Researcher: The target is the universal stress protein UspA from Actinomycetes, or possibly one domain of it: MSTTPTSGPQTGPSESTGHIVVGVDGSPSSILALQQARRISEALGIGIDVMAAWQYPTYMGEGFANDIHPDEDAKQIMAESIVAAFGDDAPTDIGQSAVQGVPAQVLLDASRVADMLVVGSRGRGGFVGLLLGSVSAQCAEHARCPVLVVHSRDHH

The starting design is a 64-residue minibinder: MSKQFKEFLKNMLKTARLFKGDVNFKIFYDDDDGLYYFVFTDEKGTIYLFIYDEDGKLISKEIK

How does it sit?

Modeller: All structures and binding changes here are computed predictions, with nothing measured. The binder's first strand pairs with the target's strand through backbone hydrogen bonds at V147, V149 and H151. Its helix lies against target A43, L44, M116 and P146. Binder Y36 and E54 hydrogen-bond to target R39, and binder R17, K26 and D32 form salt bridges with target D115, E141 and R153, respectively. Each candidate is compared with the parent sequence, the best design up to that point.

Researcher: True or false: I27Q+D31N changes predicted binding very little.

Modeller: False; predicted binding deteriorates. In the binder's first strand, I27 rests against target L148. Polar glutamine loses that contact and the backbone bond to target V147, while loop residue N31 keeps the aspartate's contacts. That suggests I27Q is responsible, though the pair doesn't isolate it.

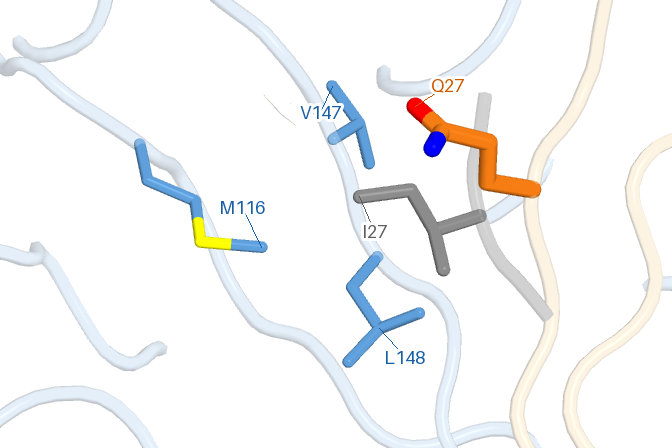
I27Q beside target M116, V147 and L148, with the old side chain gray, the new one orange and target residues blue. Only one of the repeated predictions is pictured each time, with dashes for its possible hydrogen bonds; only those that persist from model to model count as bonds in the text.

Researcher: Does A16P+E54L retain, exceed or fall short of the parent sequence's modelled binding?

Modeller: It retains it. Proline in the binder's helix gives up alanine's contact with target P146, while loop residue L54 keeps the backbone bond to target R39. The binder shifts, and new contacts, including its L9 with target I40, may offset the losses. Neither substitution is kept.

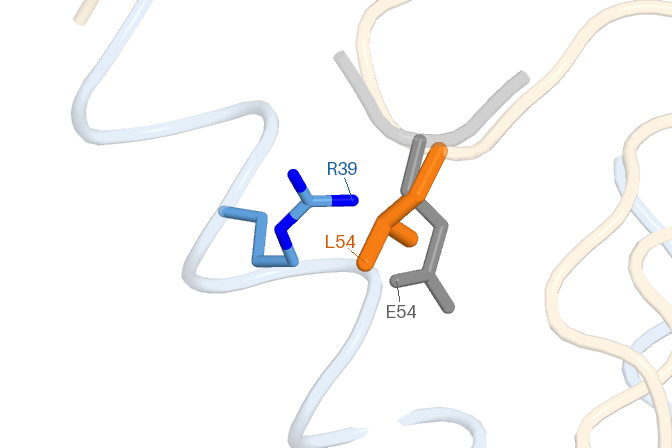
E54L near target R39.

Researcher: Is predicted binding preserved, improved or reduced following A16L?

Modeller: Reduced. Leucine still touches target P146, but binder M12 no longer does, and binder F25 loses its backbone bond to target V147. The bulkier side chain may crowd the spot where helix and strand meet the target.

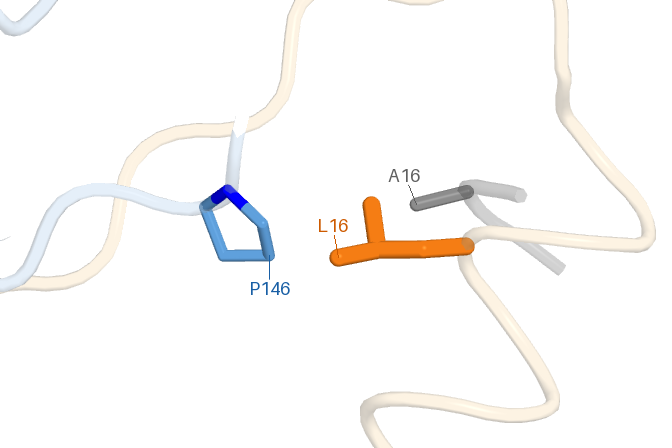
A16L at target P146, with the old binder overlaid on the new pose.

Researcher: My colleague expects F28L+Y36L to bind more poorly than the parent sequence. Do the predictions agree?

Modeller: Yes, by a wide margin. In the binder's first strand, F28 covers target L132 and V149; leucine keeps V149 and touches H151 but loses L132. In the second strand, L36 lacks the hydroxyl for tyrosine's hydrogen bonds to target Q36 and R39. Either loss could matter.

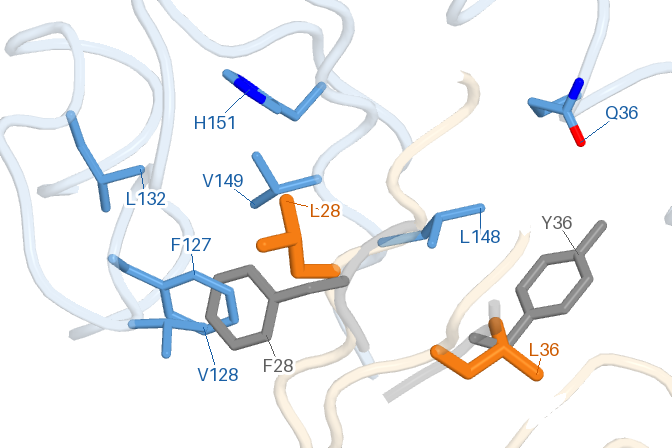
F28L+Y36L among target Q36, F127, L132, V149 and H151.

Researcher: What is the expected affinity change for E54Q?

Modeller: A predicted decrease. This binder loop residue hydrogen-bonds to target R39 both before and after. Losing a negative charge near arginine is a tempting explanation, but the earlier candidate carrying E54L held level, so the cause is unclear.

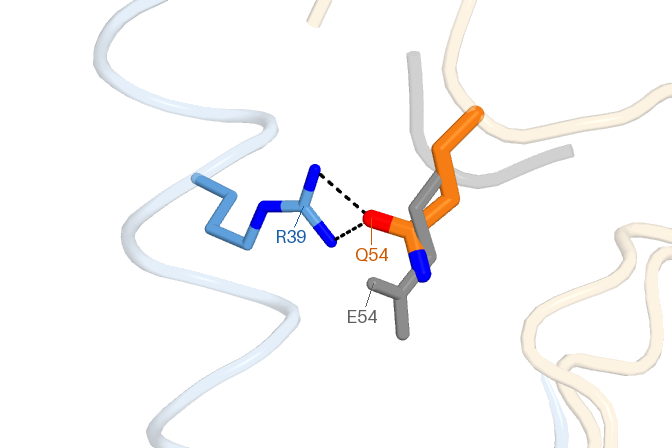
E54Q near target R39.

Researcher: True or false: K6W+F28V leaves modelled binding almost unchanged.

Modeller: False; it deteriorates sharply. On the binder's helix, tryptophan extends lysine's contact with target A43 to R39 and I40. On the strand, valine touches target L130 but loses L132 and V149. Shrinking F28 may leave that hydrophobic patch poorly covered, although the tryptophan could also be to blame.

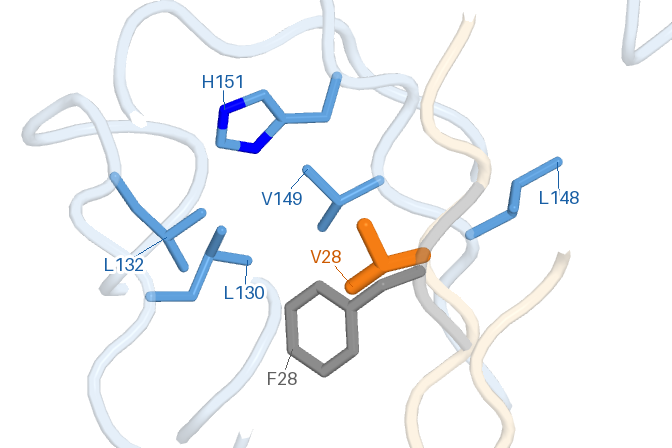
F28V near target L130, L132 and V149.

Researcher: Does M1P retain, exceed or fall short of the parent sequence's predicted binding?

Modeller: It exceeds it, and becomes the parent sequence. At the binder's N-terminus, methionine touches target R39 and A43, and proline only A43. The binder repositions, bringing its F5 against target R39 and A43 and its L9 against I40, while other helix contacts loosen. The rigid proline may help the helix settle there.

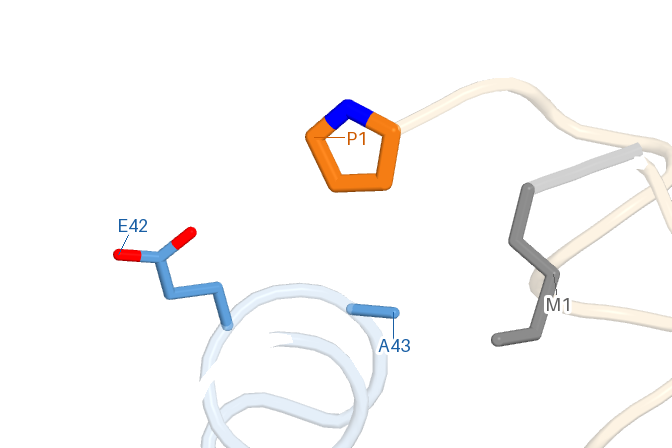
M1P beside target E42 and A43, with the old binder overlaid on the new pose.

Researcher: Is modelled binding preserved, improved or reduced following Y29F?

Modeller: Preserved, so the parent sequence stays. Either ring on this binder strand lies against target Q36 and V150, with backbone bonds to V149 and H151. The hydroxyl appears dispensable.

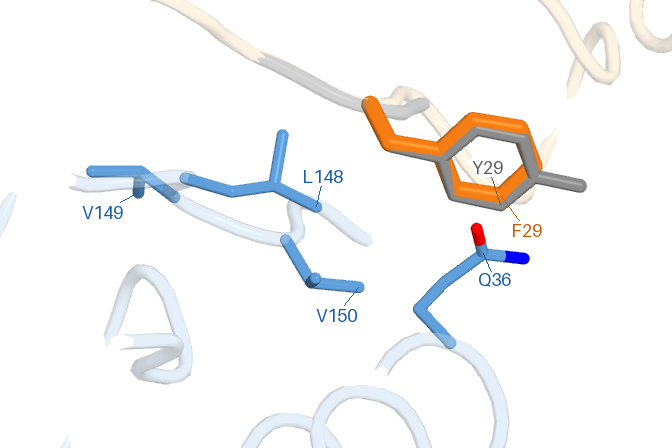
Y29F beside target Q36, V149 and V150.

Researcher: My colleague thinks D31M+K64Q weakens predicted binding. What is your view?

Modeller: It does, greatly. In the binder's loop, methionine keeps aspartate's contacts with target L32 and H151 and adds V150 and S152, but binder Y36 loses its hydrogen bond to target R39. Binder position 64 makes no lasting contact either way. I suspect the long hydrophobic side chain suits the loop poorly, though the pair leaves that unproven.

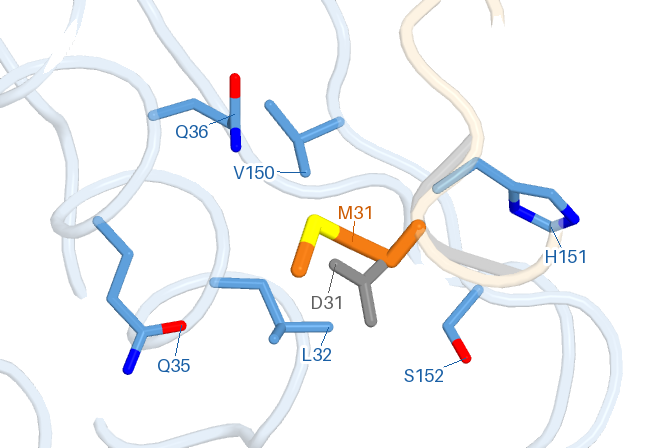
D31M among target L32, V150, H151 and S152.

Researcher: What affinity change is expected for D31N alone?

Modeller: None to speak of is predicted, and it isn't kept. Similar in size to aspartate, asparagine preserves the contact with target L32 and the backbone bond to H151. The charge seems unnecessary, which points further toward I27Q as the trouble in I27Q+D31N.

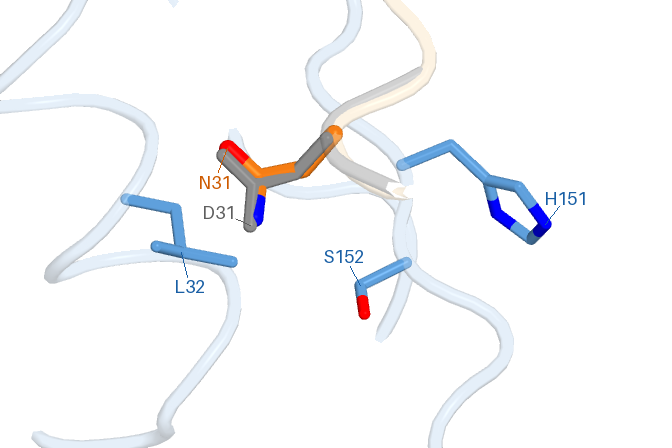
D31N beside target L32, H151 and S152.

Researcher: True or false: Y29F+D33K makes little difference to predicted binding.

Modeller: True. F29 keeps tyrosine's contacts, and binder loop position 33 has no consistent target partner with either charge. A salt bridge from binder K26 to target E141 reappears without evident benefit. The parent sequence stands.

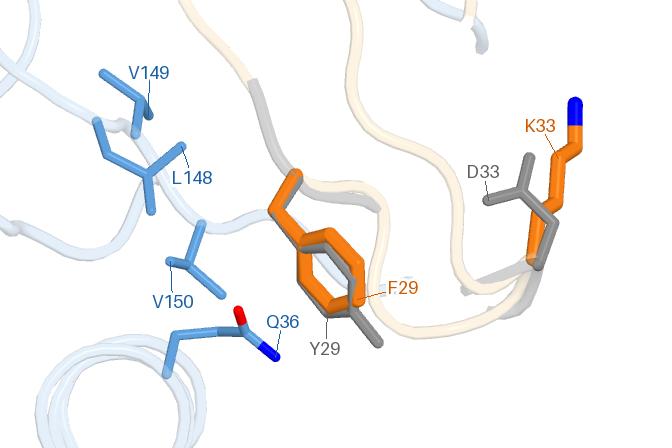
Y29F+D33K, with target Q36, V149 and V150 drawn.

Researcher: Does K6V retain, exceed or fall short of the parent sequence's computed binding?

Modeller: It falls short. Binder K6 now only grazes target A43 and L44. Valine sits more firmly on A43, but binder Y37 loses target F127. Removing the charge, or putting a beta-branched residue in a helix, may cost more than the new contact repays.

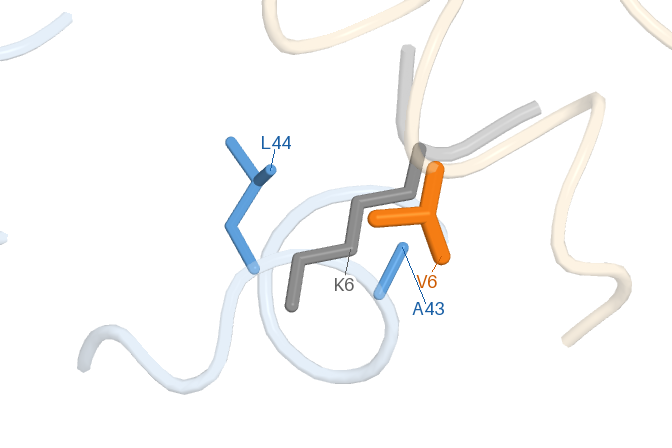
K6V beside target A43 and L44.

Researcher: Is predicted binding preserved, improved or reduced following K6M?

Modeller: Greatly reduced. Methionine also rests on target A43, while binder L13 loses target M116. Methionine suits helices, so branching cannot explain both results. Lysine's charge may matter, though it forms no salt bridge with the target.

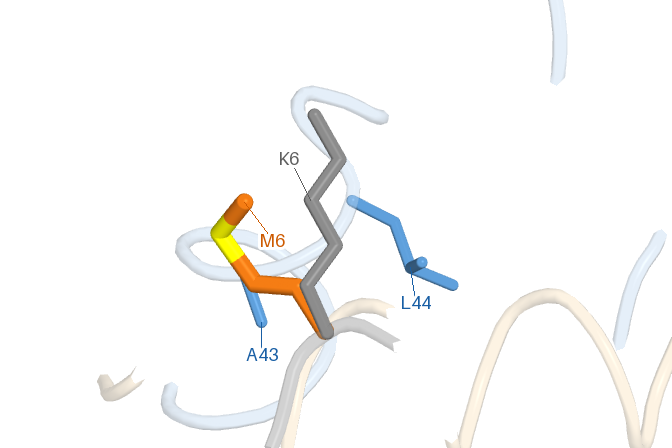
K6M beside target A43 and L44.

Researcher: My colleague expects poorer binding from P1E+K6Q. Is that the prediction?

Modeller: Yes, far poorer. Glutamate loses proline's contact with target A43, glutamine takes up contact there, and binder Y36 and E54 both lose their bonds to target R39. The acidic residue may be unwelcome near target E42, but K6 is gone too, so the blame can't be assigned.

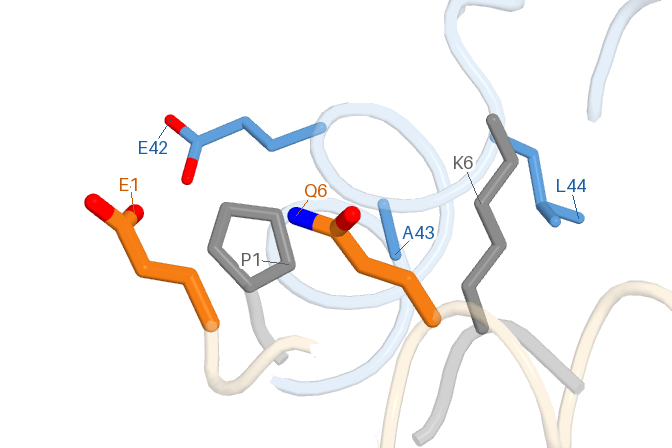
P1E+K6Q near target E42, A43 and L44.

Researcher: What is the expected affinity change for I27L?

Modeller: Essentially none is predicted, so the parent sequence is unchanged. Leucine keeps the contact with target L148 and the backbone bond to V149. Unlike glutamine, it offers a hydrophobic surface much like isoleucine's, which probably explains the tolerance.

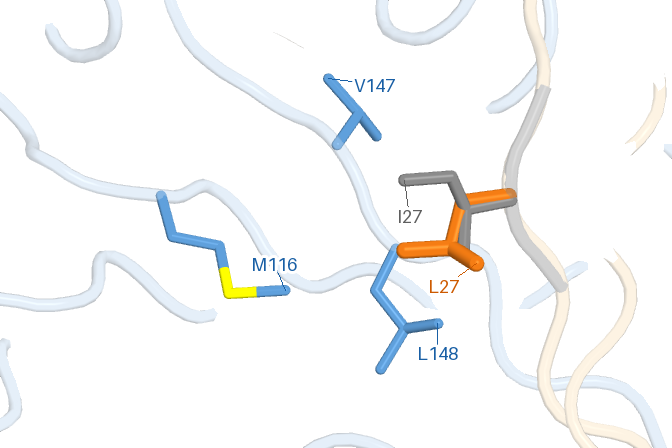
I27L beside target M116, V147 and L148.

Researcher: True or false: L9V+I27L changes modelled binding very little.

Modeller: False; modelled binding improves, and both substitutions enter the parent sequence. On the binder's helix, valine keeps leucine's contacts with target I40 and L44 and adds A43. Binder P1 reaches target E42, and binder L13 regains target L44. Since I27L alone is neutral, L9V probably drives the gain, perhaps by letting the helix sit closer.

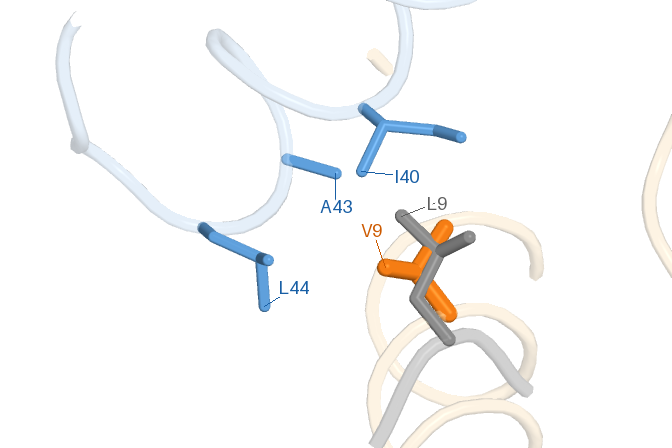
L9V against target I40, A43 and L44.

Researcher: Does R17Y retain, exceed or fall short of this parent sequence's predicted binding?

Modeller: It retains it, and isn't adopted. Binder R17, on the helix, now merely brushes target P146 and lacks its original salt bridge to D115, so there seems little to lose. Tyrosine lies against P146 without clear benefit.

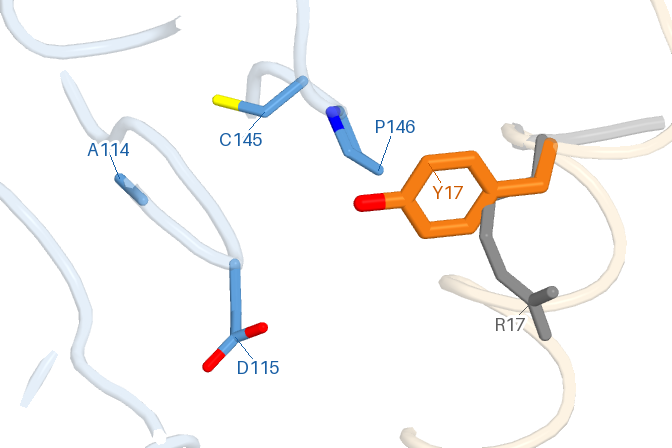
R17Y near target D115 and P146.

Researcher: On this parent sequence, is computed binding preserved, improved or reduced by Y29F?

Modeller: Preserved again, and it isn't carried forward. The ring still meets target Q36 and V150 and both backbone bonds persist, so the hydroxyl apparently adds little here too.

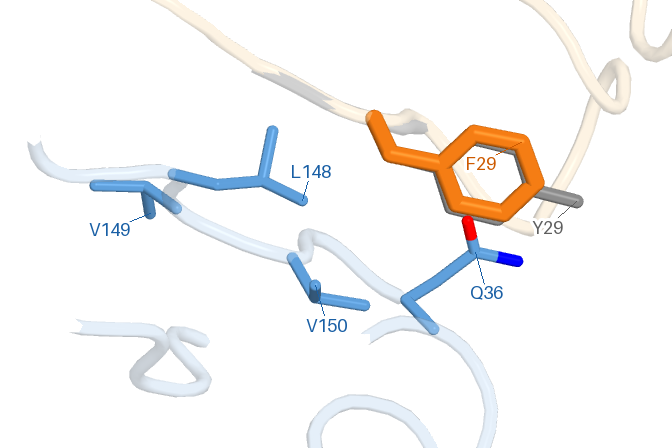
Y29F near target Q36, L148, V149 and V150.

Researcher: My colleague thinks R17Y+Y29F binds more poorly than the parent sequence. Do the predictions support that?

Modeller: No, predicted binding is comparable. Y17 rests on target P146 and F29 keeps its strand contacts. The two substitutions are neutral together as they are apart, and neither is kept.

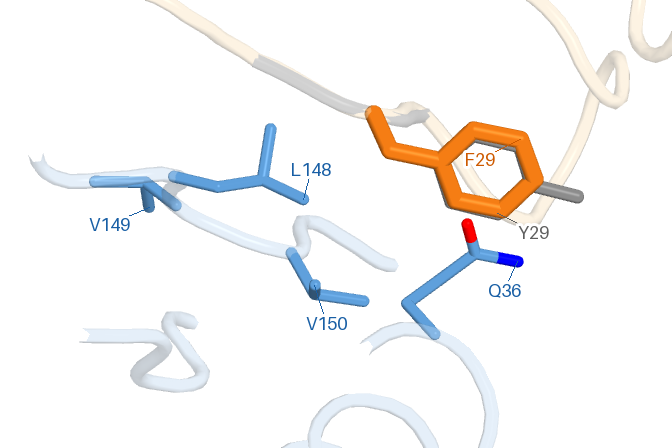
Y29F beside target Q36, V149 and V150 in the R17Y+Y29F candidate.

Researcher: Which design is best overall?

Modeller: The one carrying M1P+L9V+I27L, which has a confidently modelled interface and far better predicted binding than the start: PSKQFKEFVKNMLKTARLFKGDVNFKLFYDDDDGLYYFVFTDEKGTIYLFIYDEDGKLISKEIK

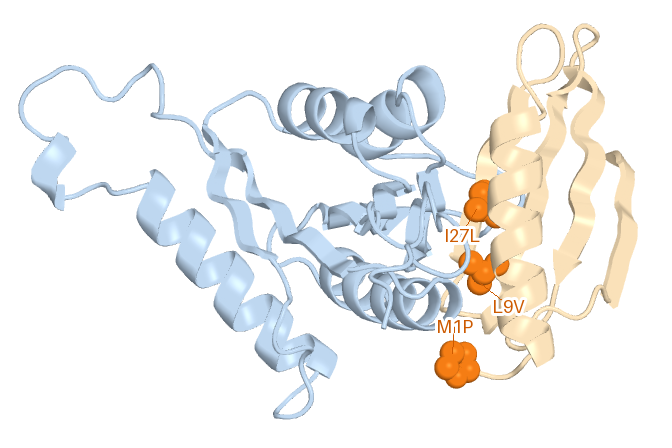
The final complex, with the target pale blue, the binder pale orange and side chains that differ from the start as orange spheres.

Researcher: What does this target want from a binder?

Modeller: The predictions favor a strand paired with target V149 and H151, beside a helix fitted against target I40, A43, L44 and P146. On the binder's strand, they favor isoleucine or leucine at 27 for target L148 and an aromatic ring at 29, followed by aspartate or asparagine at 31. On the helix side, they favor proline at 1, lysine at 6, compact valine at 9 and alanine over leucine at 16.

Binder F28, over target L130, L132 and V149, and binder Y36, bonded to target Q36 and R39, look worth keeping, though neither is changed alone. So does E54. Binder D32 bridges to target R153, but its importance is untested, while positions 17 and 33 appear tolerant.

The predictions argue against replacing K6 and, less certainly, against a polar residue at 27, a smaller one at 28 or a long hydrophobic one at 31. Added contact alone is a poor guide, since several substitutions touch more of the target yet lower predicted binding.